Client: A tryptophan stands out at the site on my target, in a loop just after a lysine. The target is glycine cleavage system H protein from a Nitrospirota bacterium, and I have an 82-residue minibinder for it.

The target sequence is MAKINDCDIPEDLYYDGEHDVWVRFEESNTFVVGMTDIAQSLAGRFLYAHIKEAGKHVEAGKSIATVESSKWVGPVRTPVAGEIIAVNEKVEENPCLINKSPYNDGWIARLKIKDIAEAKNRLITGKAAVEVYKKKIEEQKIECKKIK

The starting binder is SFFRVEFEDPKLFKKLRKLVKELKKEYPGLVFDEDNEGNLSPEQEKVLEELLKKFKKKHPDIPIDEELRRDAFKLLAIYFDQ

This is the structural model for those sequences.
Amino acid sequence: MAKINDCDIPEDLYYDGEHDVWVRFEESNTFVVGMTDIAQSLAGRFLYAHIKEAGKHVEAGKSIATVESSKWVGPVRTPVAGEIIAVNEKVEENPCLINKSPYNDGWIARLKIKDIAEAKNRLITGKAAVEVYKKKIEEQKIECKKIK
Amino acid sequence: SFFRVEFEDPKLFKKLRKLVKELKKEYPGLVFDEDNEGNLSPEQEKVLEELLKKFKKKHPDIPIDEELRRDAFKLLAIYFDQ
């Protein structure tokens, strides 16, 4: 796992290049979306989260959830189109899980897609992803922290 | 930037958000798309103007400038999504 200015950037995840979300591909053409350590650090402590219901289809780049902190509100977007098949109800009950554990307990939604190989081709991962975010972290002087 | 709306004044954000959530109850099927800020339908324009009018009535000491109008649109786009 790469770490730059205390920002964790898992090399086994996929990213859309905007540093807001991560994607974890699973078996059976499913994937999980969550918010990155960079995104939660910039937003601050989340006070509210609402995730769209299972069964909804969401187009690429569209919202799967709304999150709110004291000074920010915005969508969590899926970079890949899919049908929501599971939502993290613990995040709705305790939104600061996103801040405390962005890559594990703070996951947002699991989705299903027909063609996972095409989805992977549109995202960045591994060493290439780390280099993209290292540049952004340094240029914007981003510093990450987690809420204890 | 990750979020579309960042508020220097959290108090202003809370005031606008409350009004947006109330309006959503009045227009449950209406959708706003963030990409269409300059090309709103007549119903979307009506709702944006209604939001700003309600805000001005409740907070007459806060000016309605272009930045506030843009923030109001962004909140509508966030809460009036599918």
């Amino acid at each position: 796992m790469a770490k730059i200015n205390d920002c964790d950037i898992p090399e086994d995840l996929y990213y859309d290049g905007e540093h807001d979300v991560w994607v974890r591909f699973e078996e059976s053409n499913t994937f999980v979306v969550g918010m990155t350590d960079i995104a939660q650090s910039l937003a601050g402590r989340f006070l509210y989260a609402h995730i769209k219901e299972a069964g909804k289809h969401v187009e690429a780049g569209k919202s799967i959830a709304t999150v709110e902190s004291s000074k920010w509100v915005g969508p969590v977007r899926t970079p890949v189109a899919g049908e929501i098949i599971a939502v993290n109800e613990k995040v709705e009950e305790n939104p600061c899980l996103i801040n405390k554990s962005p890559y594990n307990d703070g996951w947002i939604a699991r989705l299903k897609i027909k063609d996972i190989a095409e989805a992977k081709n549109r995202l960045i991962t591994g060493k290439a992803a780390v280099e993209v975010y290292k540049k952004k972290i340094e240029e914007q002087k981003i510093e990450c922290k987690k809420i204890k | 930037s990750f979020f579309r709306v960042e508020f220097e004044d959290p108090k202003l954000f809370k005031k606008l958000r409350k009004l947006v959530k109330e309006l959503k109850k009045e227009y449950p099927g209406l959708v706003f798309d963030e990409d269409n800020e300059g090309n709103l339908s007549p119903e979307q324009e009506k709702v944006l103007e209604e939001l700003l009018k309600k805000f001005k009535k409740k907070h007459p000491d806060i000016p309605i400038d272009e930045e506030l109008r843009r923030d109001a649109f962004k909140l509508l786009a966030i809460y009036f999504d599918q």

Consultant: That tryptophan is the target's W72. The binder's N-terminal loop runs beside it and K71, while the binder's first and third helices meet the target's V73 and E68. Every structure and effect we discuss comes from a structure prediction model, with no binding measurements behind it.

Client: What's R4->K in the binder likely to do to binding?

Consultant: Likely nothing. In the N-terminal loop, arginine grazes the target's V73, and lysine grazes W72 instead. Neither long, flexible side chain seems to contribute much, and the starting design remains the parent sequence.

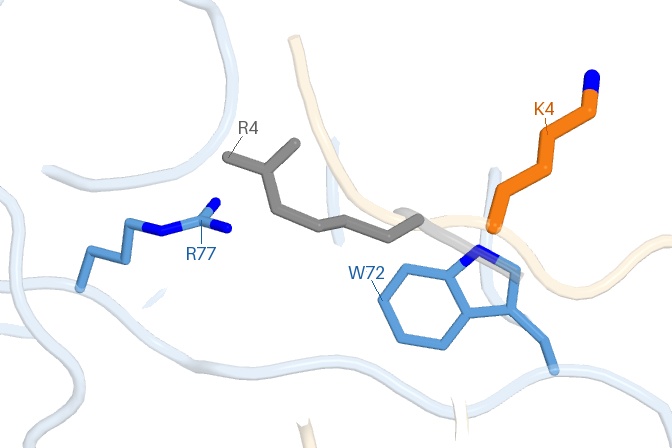
R4->K near the target's W72 and R77, with the old side chain in gray, the new one in orange and target residues in blue. These views use one predicted model apiece and draw its polar contacts as dashes; the description keeps to bonds found in a majority of the models.

Client: Determine whether predicted binding rises after R4->H with E66->D.

Consultant: Yes, it rises. H4 rests against the target's W72, where arginine only brushed V73. Binder position 66, in the third helix, makes no lasting target contact with either acid. Ring-to-ring contact is a plausible explanation, though the mutations arrive together. This variant becomes the parent sequence.

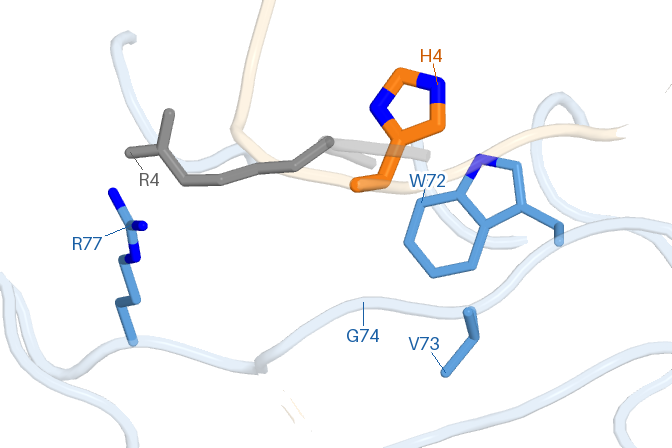
R4->H with the target's W72, V73, G74 and R77.

Client: Say whether R17->L with L75->M raises binding in the model.

Consultant: It does, by a lot. In the first helix, position 17 gives up a salt bridge to the target's E68 and only skims it as leucine. In the third, M75 settles against the target's V73, which L75 hardly reached. Flexible methionine may fit that nonpolar surface better, but either mutation could be responsible. Both join the parent sequence.

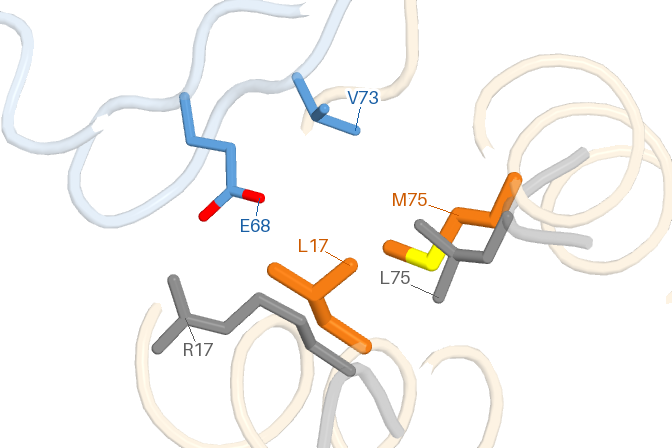
R17->L and L75->M with the target's E68 and V73.

Client: Is binding expected to be enhanced by the variant with E6->D and F13->V?

Consultant: No, greatly diminished. The binder's E6 forms a salt bridge with the target's K71 and lies against W72, and the shorter aspartate holds neither. F13, in the first helix, covers the target from S70 to V73, whereas valine just grazes V73. The binder moves, and its V5 loses a backbone hydrogen bond to V73. Both replacements may be too short, and neither is kept.

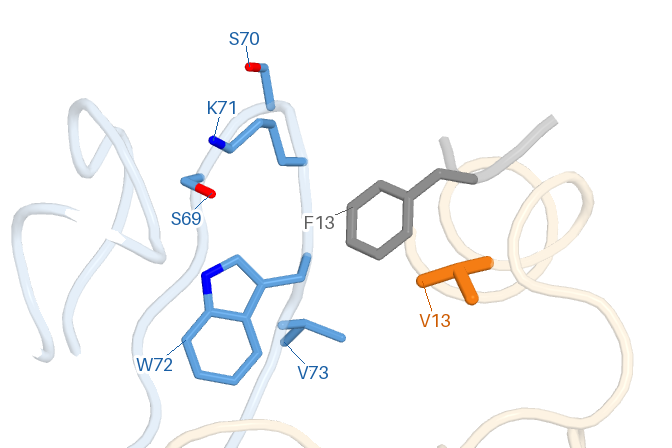
F13->V beside the target's S69 through V73.

Client: Does F3->N with F13->N make this a better binder in the predictions?

Consultant: No, a far worse one. The binder's F3 leaves the target's P75 and R77, and as asparagine it hydrogen-bonds to the backbone of E18. N13 keeps just a faint touch on S70. New hydrogen bonds appear elsewhere, but apparently cannot replace the broad surfaces of the rings. The parent sequence stays.

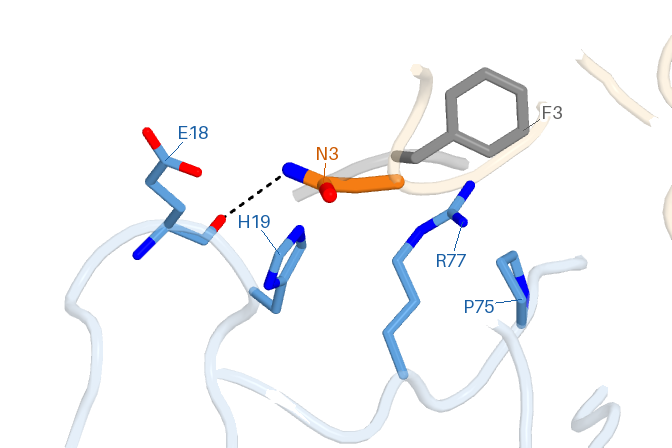
F3->N with the target's E18, H19, P75 and R77.

Client: What are F3->Y and P10->Y together likely to do to binding?

Consultant: Likely diminish it sharply. Y3 still lies against the target's P75 and R77. P10, early in the first helix, sits against K71, while tyrosine there only brushes S70 and K71. That modest change does not readily explain so large a drop. The pair is set aside.

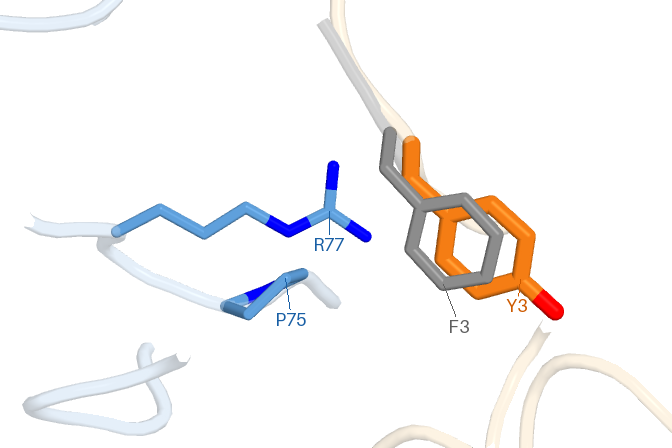
F3->Y with the target's P75 and R77.

Client: Determine whether modelled binding rises after F13->L with I78->V.

Consultant: No, it falls steeply. L13 keeps the target's K71, W72 and V73 but loses S70. In the third helix, V78 keeps T66 and G74 but loses V73 and P75. The salt bridge from the binder's E6 to K71 also goes. Both mutations stay hydrophobic while shrinking, which suggests that size and shape matter here. Neither is carried forward.

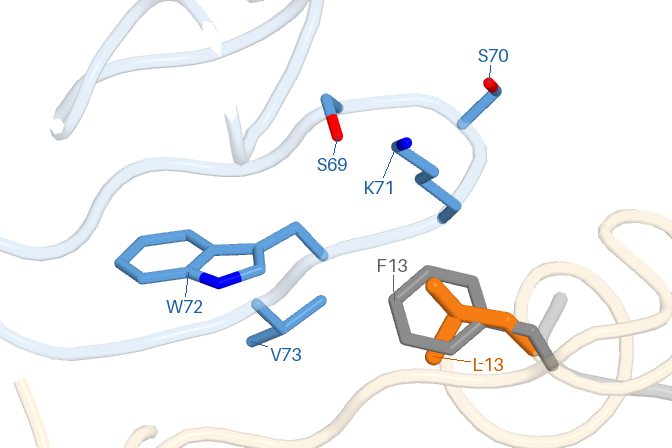
F13->L beside the target's S69 through V73.

Client: Say whether F3->L with Y79->R raises predicted binding.

Consultant: It doesn't; it lowers it drastically. In the parent sequence, which stays, F3 lies over the target's P75 and R77, and Y79 in the third helix touches T66, E68 and V73 and hydrogen-bonds to E68. Arginine could in principle pair with that acid, but the variant cannot be placed reliably on the target, so there are no new contacts to interpret.

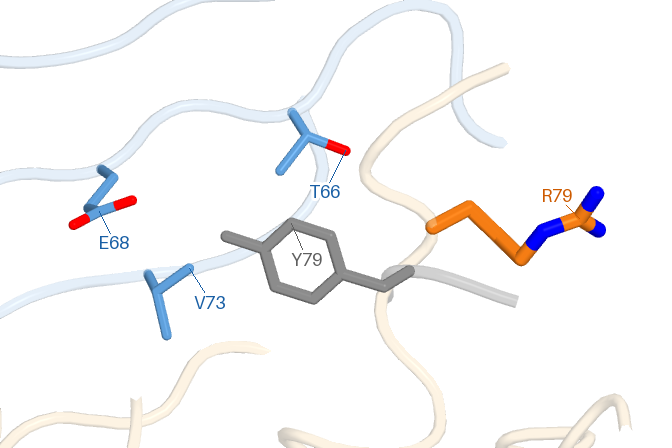
Y79->R with the target's T66, E68 and V73.

Client: Is binding to the target enhanced by the F2->G variant, as modelled?

Consultant: No, essentially unaltered. F2, near the binder's tip, touches the target's H19, D20, A39, L42 and W72. Glycine gives all of that up, and the binder's F3 slips off R77 too. A side chain can apparently touch a wide area yet add little. The parent sequence keeps F2.

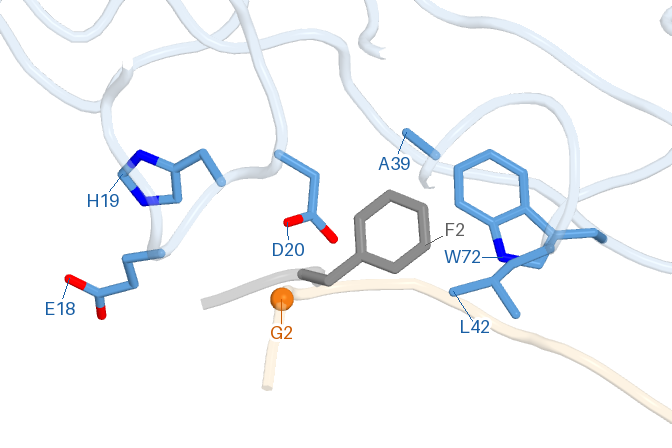
F2->G with the target's H19, D20, A39, L42 and W72.

Client: Does F2->R with D35->W give a better predicted binder?

Consultant: No, it's no different. R2 finds no stable partner, and the binder's loop residue 35 trades a salt bridge with the target's K62 for a glancing touch. The binder's S1 gains a backbone hydrogen bond to D20. F2 again looks dispensable, and perhaps that salt bridge is too. The parent sequence is unchanged.

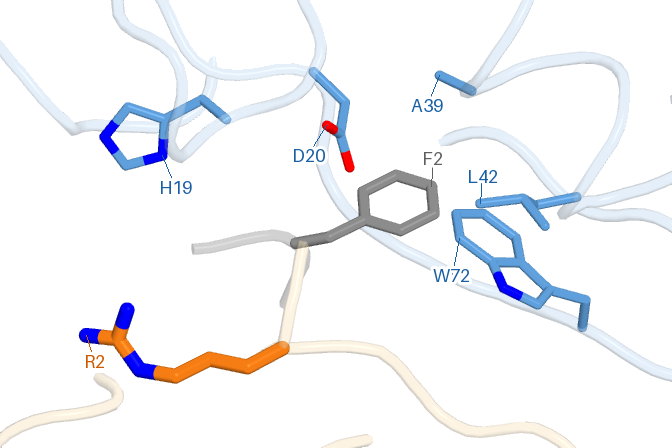
F2->R with the target's H19, D20, A39, L42 and W72.

Client: What's E6->A likely to do to binding?

Consultant: Likely diminish it severely. Glutamate offers a charge to the target's K71 and a stretch of side chain to W72. Alanine is too short for either role, and the model finds no dependable placement for the binder. This mutation comes alone, so it points directly to position 6, and it fits the loss in the aspartate variant. E6 stays.

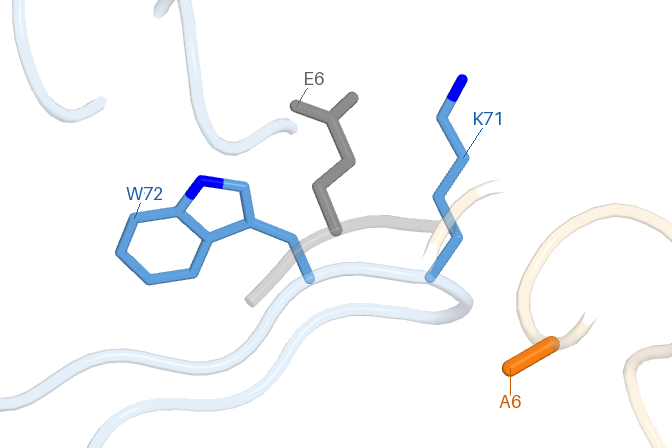
E6->A, laid onto the parent sequence's pose, with the target's K71 and W72.

Client: Determine whether computed binding rises after V5->K with I78->T.

Consultant: No, it falls a long way. The binder's V5 pairs backbone to backbone with the target's V73; lysine loses that bond and merely grazes W72. T78 gains a backbone hydrogen bond to T66 but leaves P75, and the binder's H4 comes off W72. Valine favors an extended backbone, so it may help align this loop, though the blame could be shared. Both mutations are dropped.

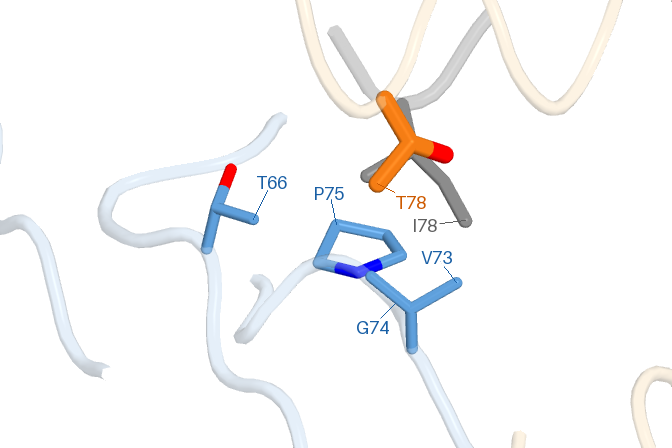
I78->T with the target's T66, V73, G74 and P75.

Client: Say whether K21->Q is expected to raise binding.

Consultant: It doesn't; it lowers it. K21, in the first helix, forms a salt bridge with the target's E68, and neutral glutamine makes no lasting contact. The charge probably matters, perhaps especially with R17 already gone. The parent sequence keeps its lysine.

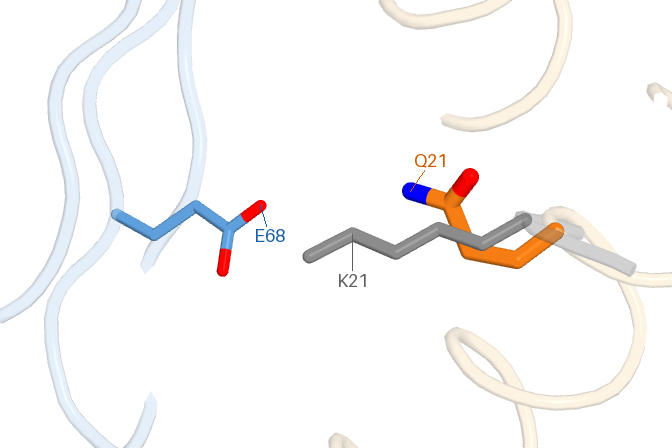
K21->Q with the target's E68.

Client: Is predicted binding enhanced by the K15->V variant?

Consultant: Yes, enhanced. Position 15 is in the first helix, and neither lysine nor valine there has a persistent contact with the target, so the contacts do not explain the gain. Any effect is presumably indirect. This variant is now the parent sequence.

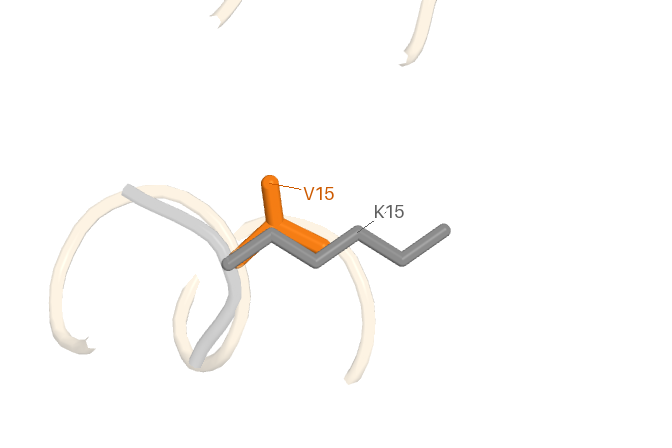
K15->V, with no target residue close enough to be drawn.

Client: Does S1->H with V5->Y make a better binder in the model?

Consultant: No, a much worse one. The binder's first residue stays marginal, skimming the target's E18 as well as D20. Y5 leans on V73 but loses the backbone bond to it. The binder's F7 also loses its backbone bond to K71, and M75 parts from V73. As in the lysine variant, the loop's pairing seems disturbed. Neither mutation is kept.

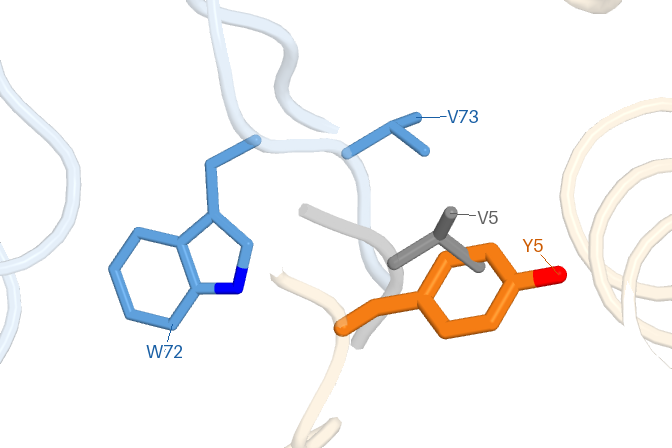
V5->Y with the target's W72 and V73.

Client: What's P10->E likely to do to binding?

Consultant: Likely nothing. In the current parent sequence, proline only brushes the target's S70 and K71. Glutamate sits against both and hydrogen-bonds to S70, but the cost of taking a charged group out of water may cancel the benefit. P10 remains.

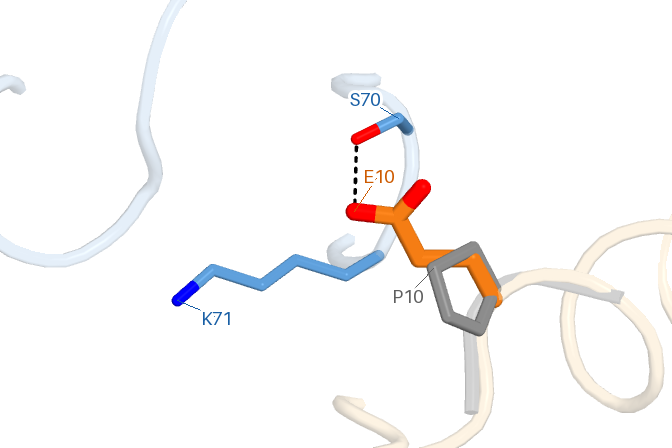
P10->E with the target's S70 and K71.

Client: Determine whether predicted binding rises after H4->S with I78->Y.

Consultant: No, it falls heavily. Serine swaps histidine's firm contact with the target's W72 for light touches from W72 to P75. Y78 keeps V73 and P75, adds G74 and makes a backbone hydrogen bond to T66. However, the binder's F3 loses P75 and F7 loses its backbone bond to K71. Losing the ring at 4 or adding bulk at 78 could unsettle the loop. The parent sequence stands.

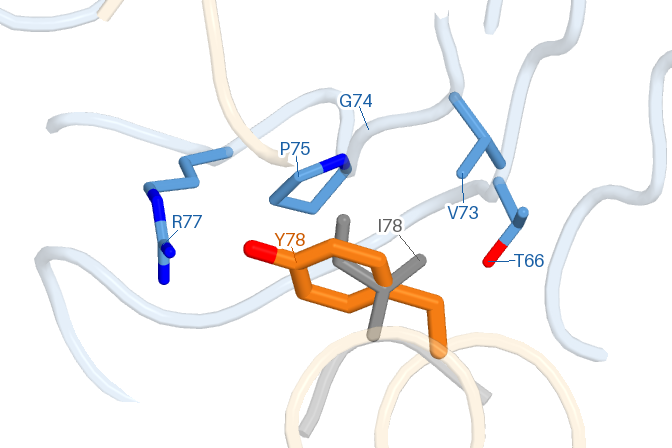
I78->Y with the target's T66, V73, G74, P75 and R77.

Client: Say whether K14->L with E34->V raises modelled binding.

Consultant: It doesn't; it lowers it. Position 14, in the first helix, loses a faint contact with the target's S70. The binder's loop residue E34 loses a salt bridge to R77, which valine scarcely reaches. The missing charge pair is the likelier cause, though it is not isolated. Neither mutation is adopted.

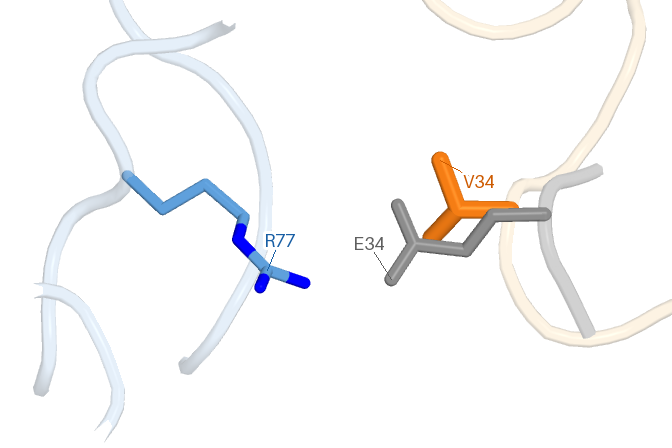
E34->V with the target's R77.

Client: Is binding expected to be enhanced by the variant with F7->V and Q82->D?

Consultant: No, diminished. V7 keeps the backbone hydrogen bond to the target's K71, D82 at the binder's C-terminus keeps the one to K56, and the binder's E6 gains contact with K71. These contacts leave the decline unexplained, and the parent sequence stays.

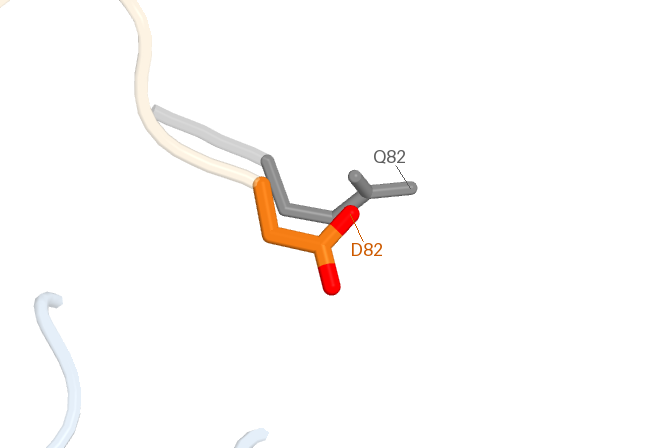
Q82->D, with no target residue near enough to be drawn.

Client: Which design comes out best overall?

Consultant: The one carrying R4->H, K15->V, R17->L, E66->D and L75->M. Its predicted binding is far better than the starting design's, and its interface is modelled with confidence.

Its sequence is SFFHVEFEDPKLFKVLLKLVKELKKEYPGLVFDEDNEGNLSPEQEKVLEELLKKFKKKHPDIPIDDELRRDAFKMLAIYFDQ

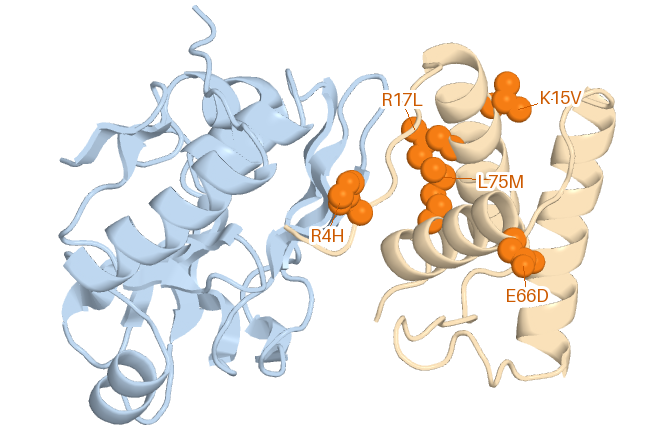
The final complex, with the target in pale blue, the binder in pale orange and side chains that differ from the start as orange spheres.

Client: So what does this target want from a binder?

Consultant: The predictions favor an extended binder loop paired with the target's backbone, V5 to V73 and F7 to K71. Along it, they favor a full-length glutamate at 6 and a histidine ring at 4 beside the target's W72, and phenylalanine at 3 over P75 and R77.

Around the target's V73, they favor well-fitted hydrophobic and aromatic side chains: the binder's F13, M75, I78 and Y79, the last also hydrogen-bonding to E68. Apart from E6, the evidence for all these residues comes from paired mutations, so individual credit is uncertain. Among the other charges, they favor the binder's K21 facing the target's E68 and, less certainly, E34 facing R77. Leucine suits binder position 17 at least alongside M75, and valine is favored at 15 for no visible reason, while position 2 looks permissive.

The changes they disfavor are shortening E6, neutralizing K21, shrinking F13, replacing I78 with something smaller or bulkier, and disturbing the loop's backbone pairing, even where new hydrogen bonds appear in exchange.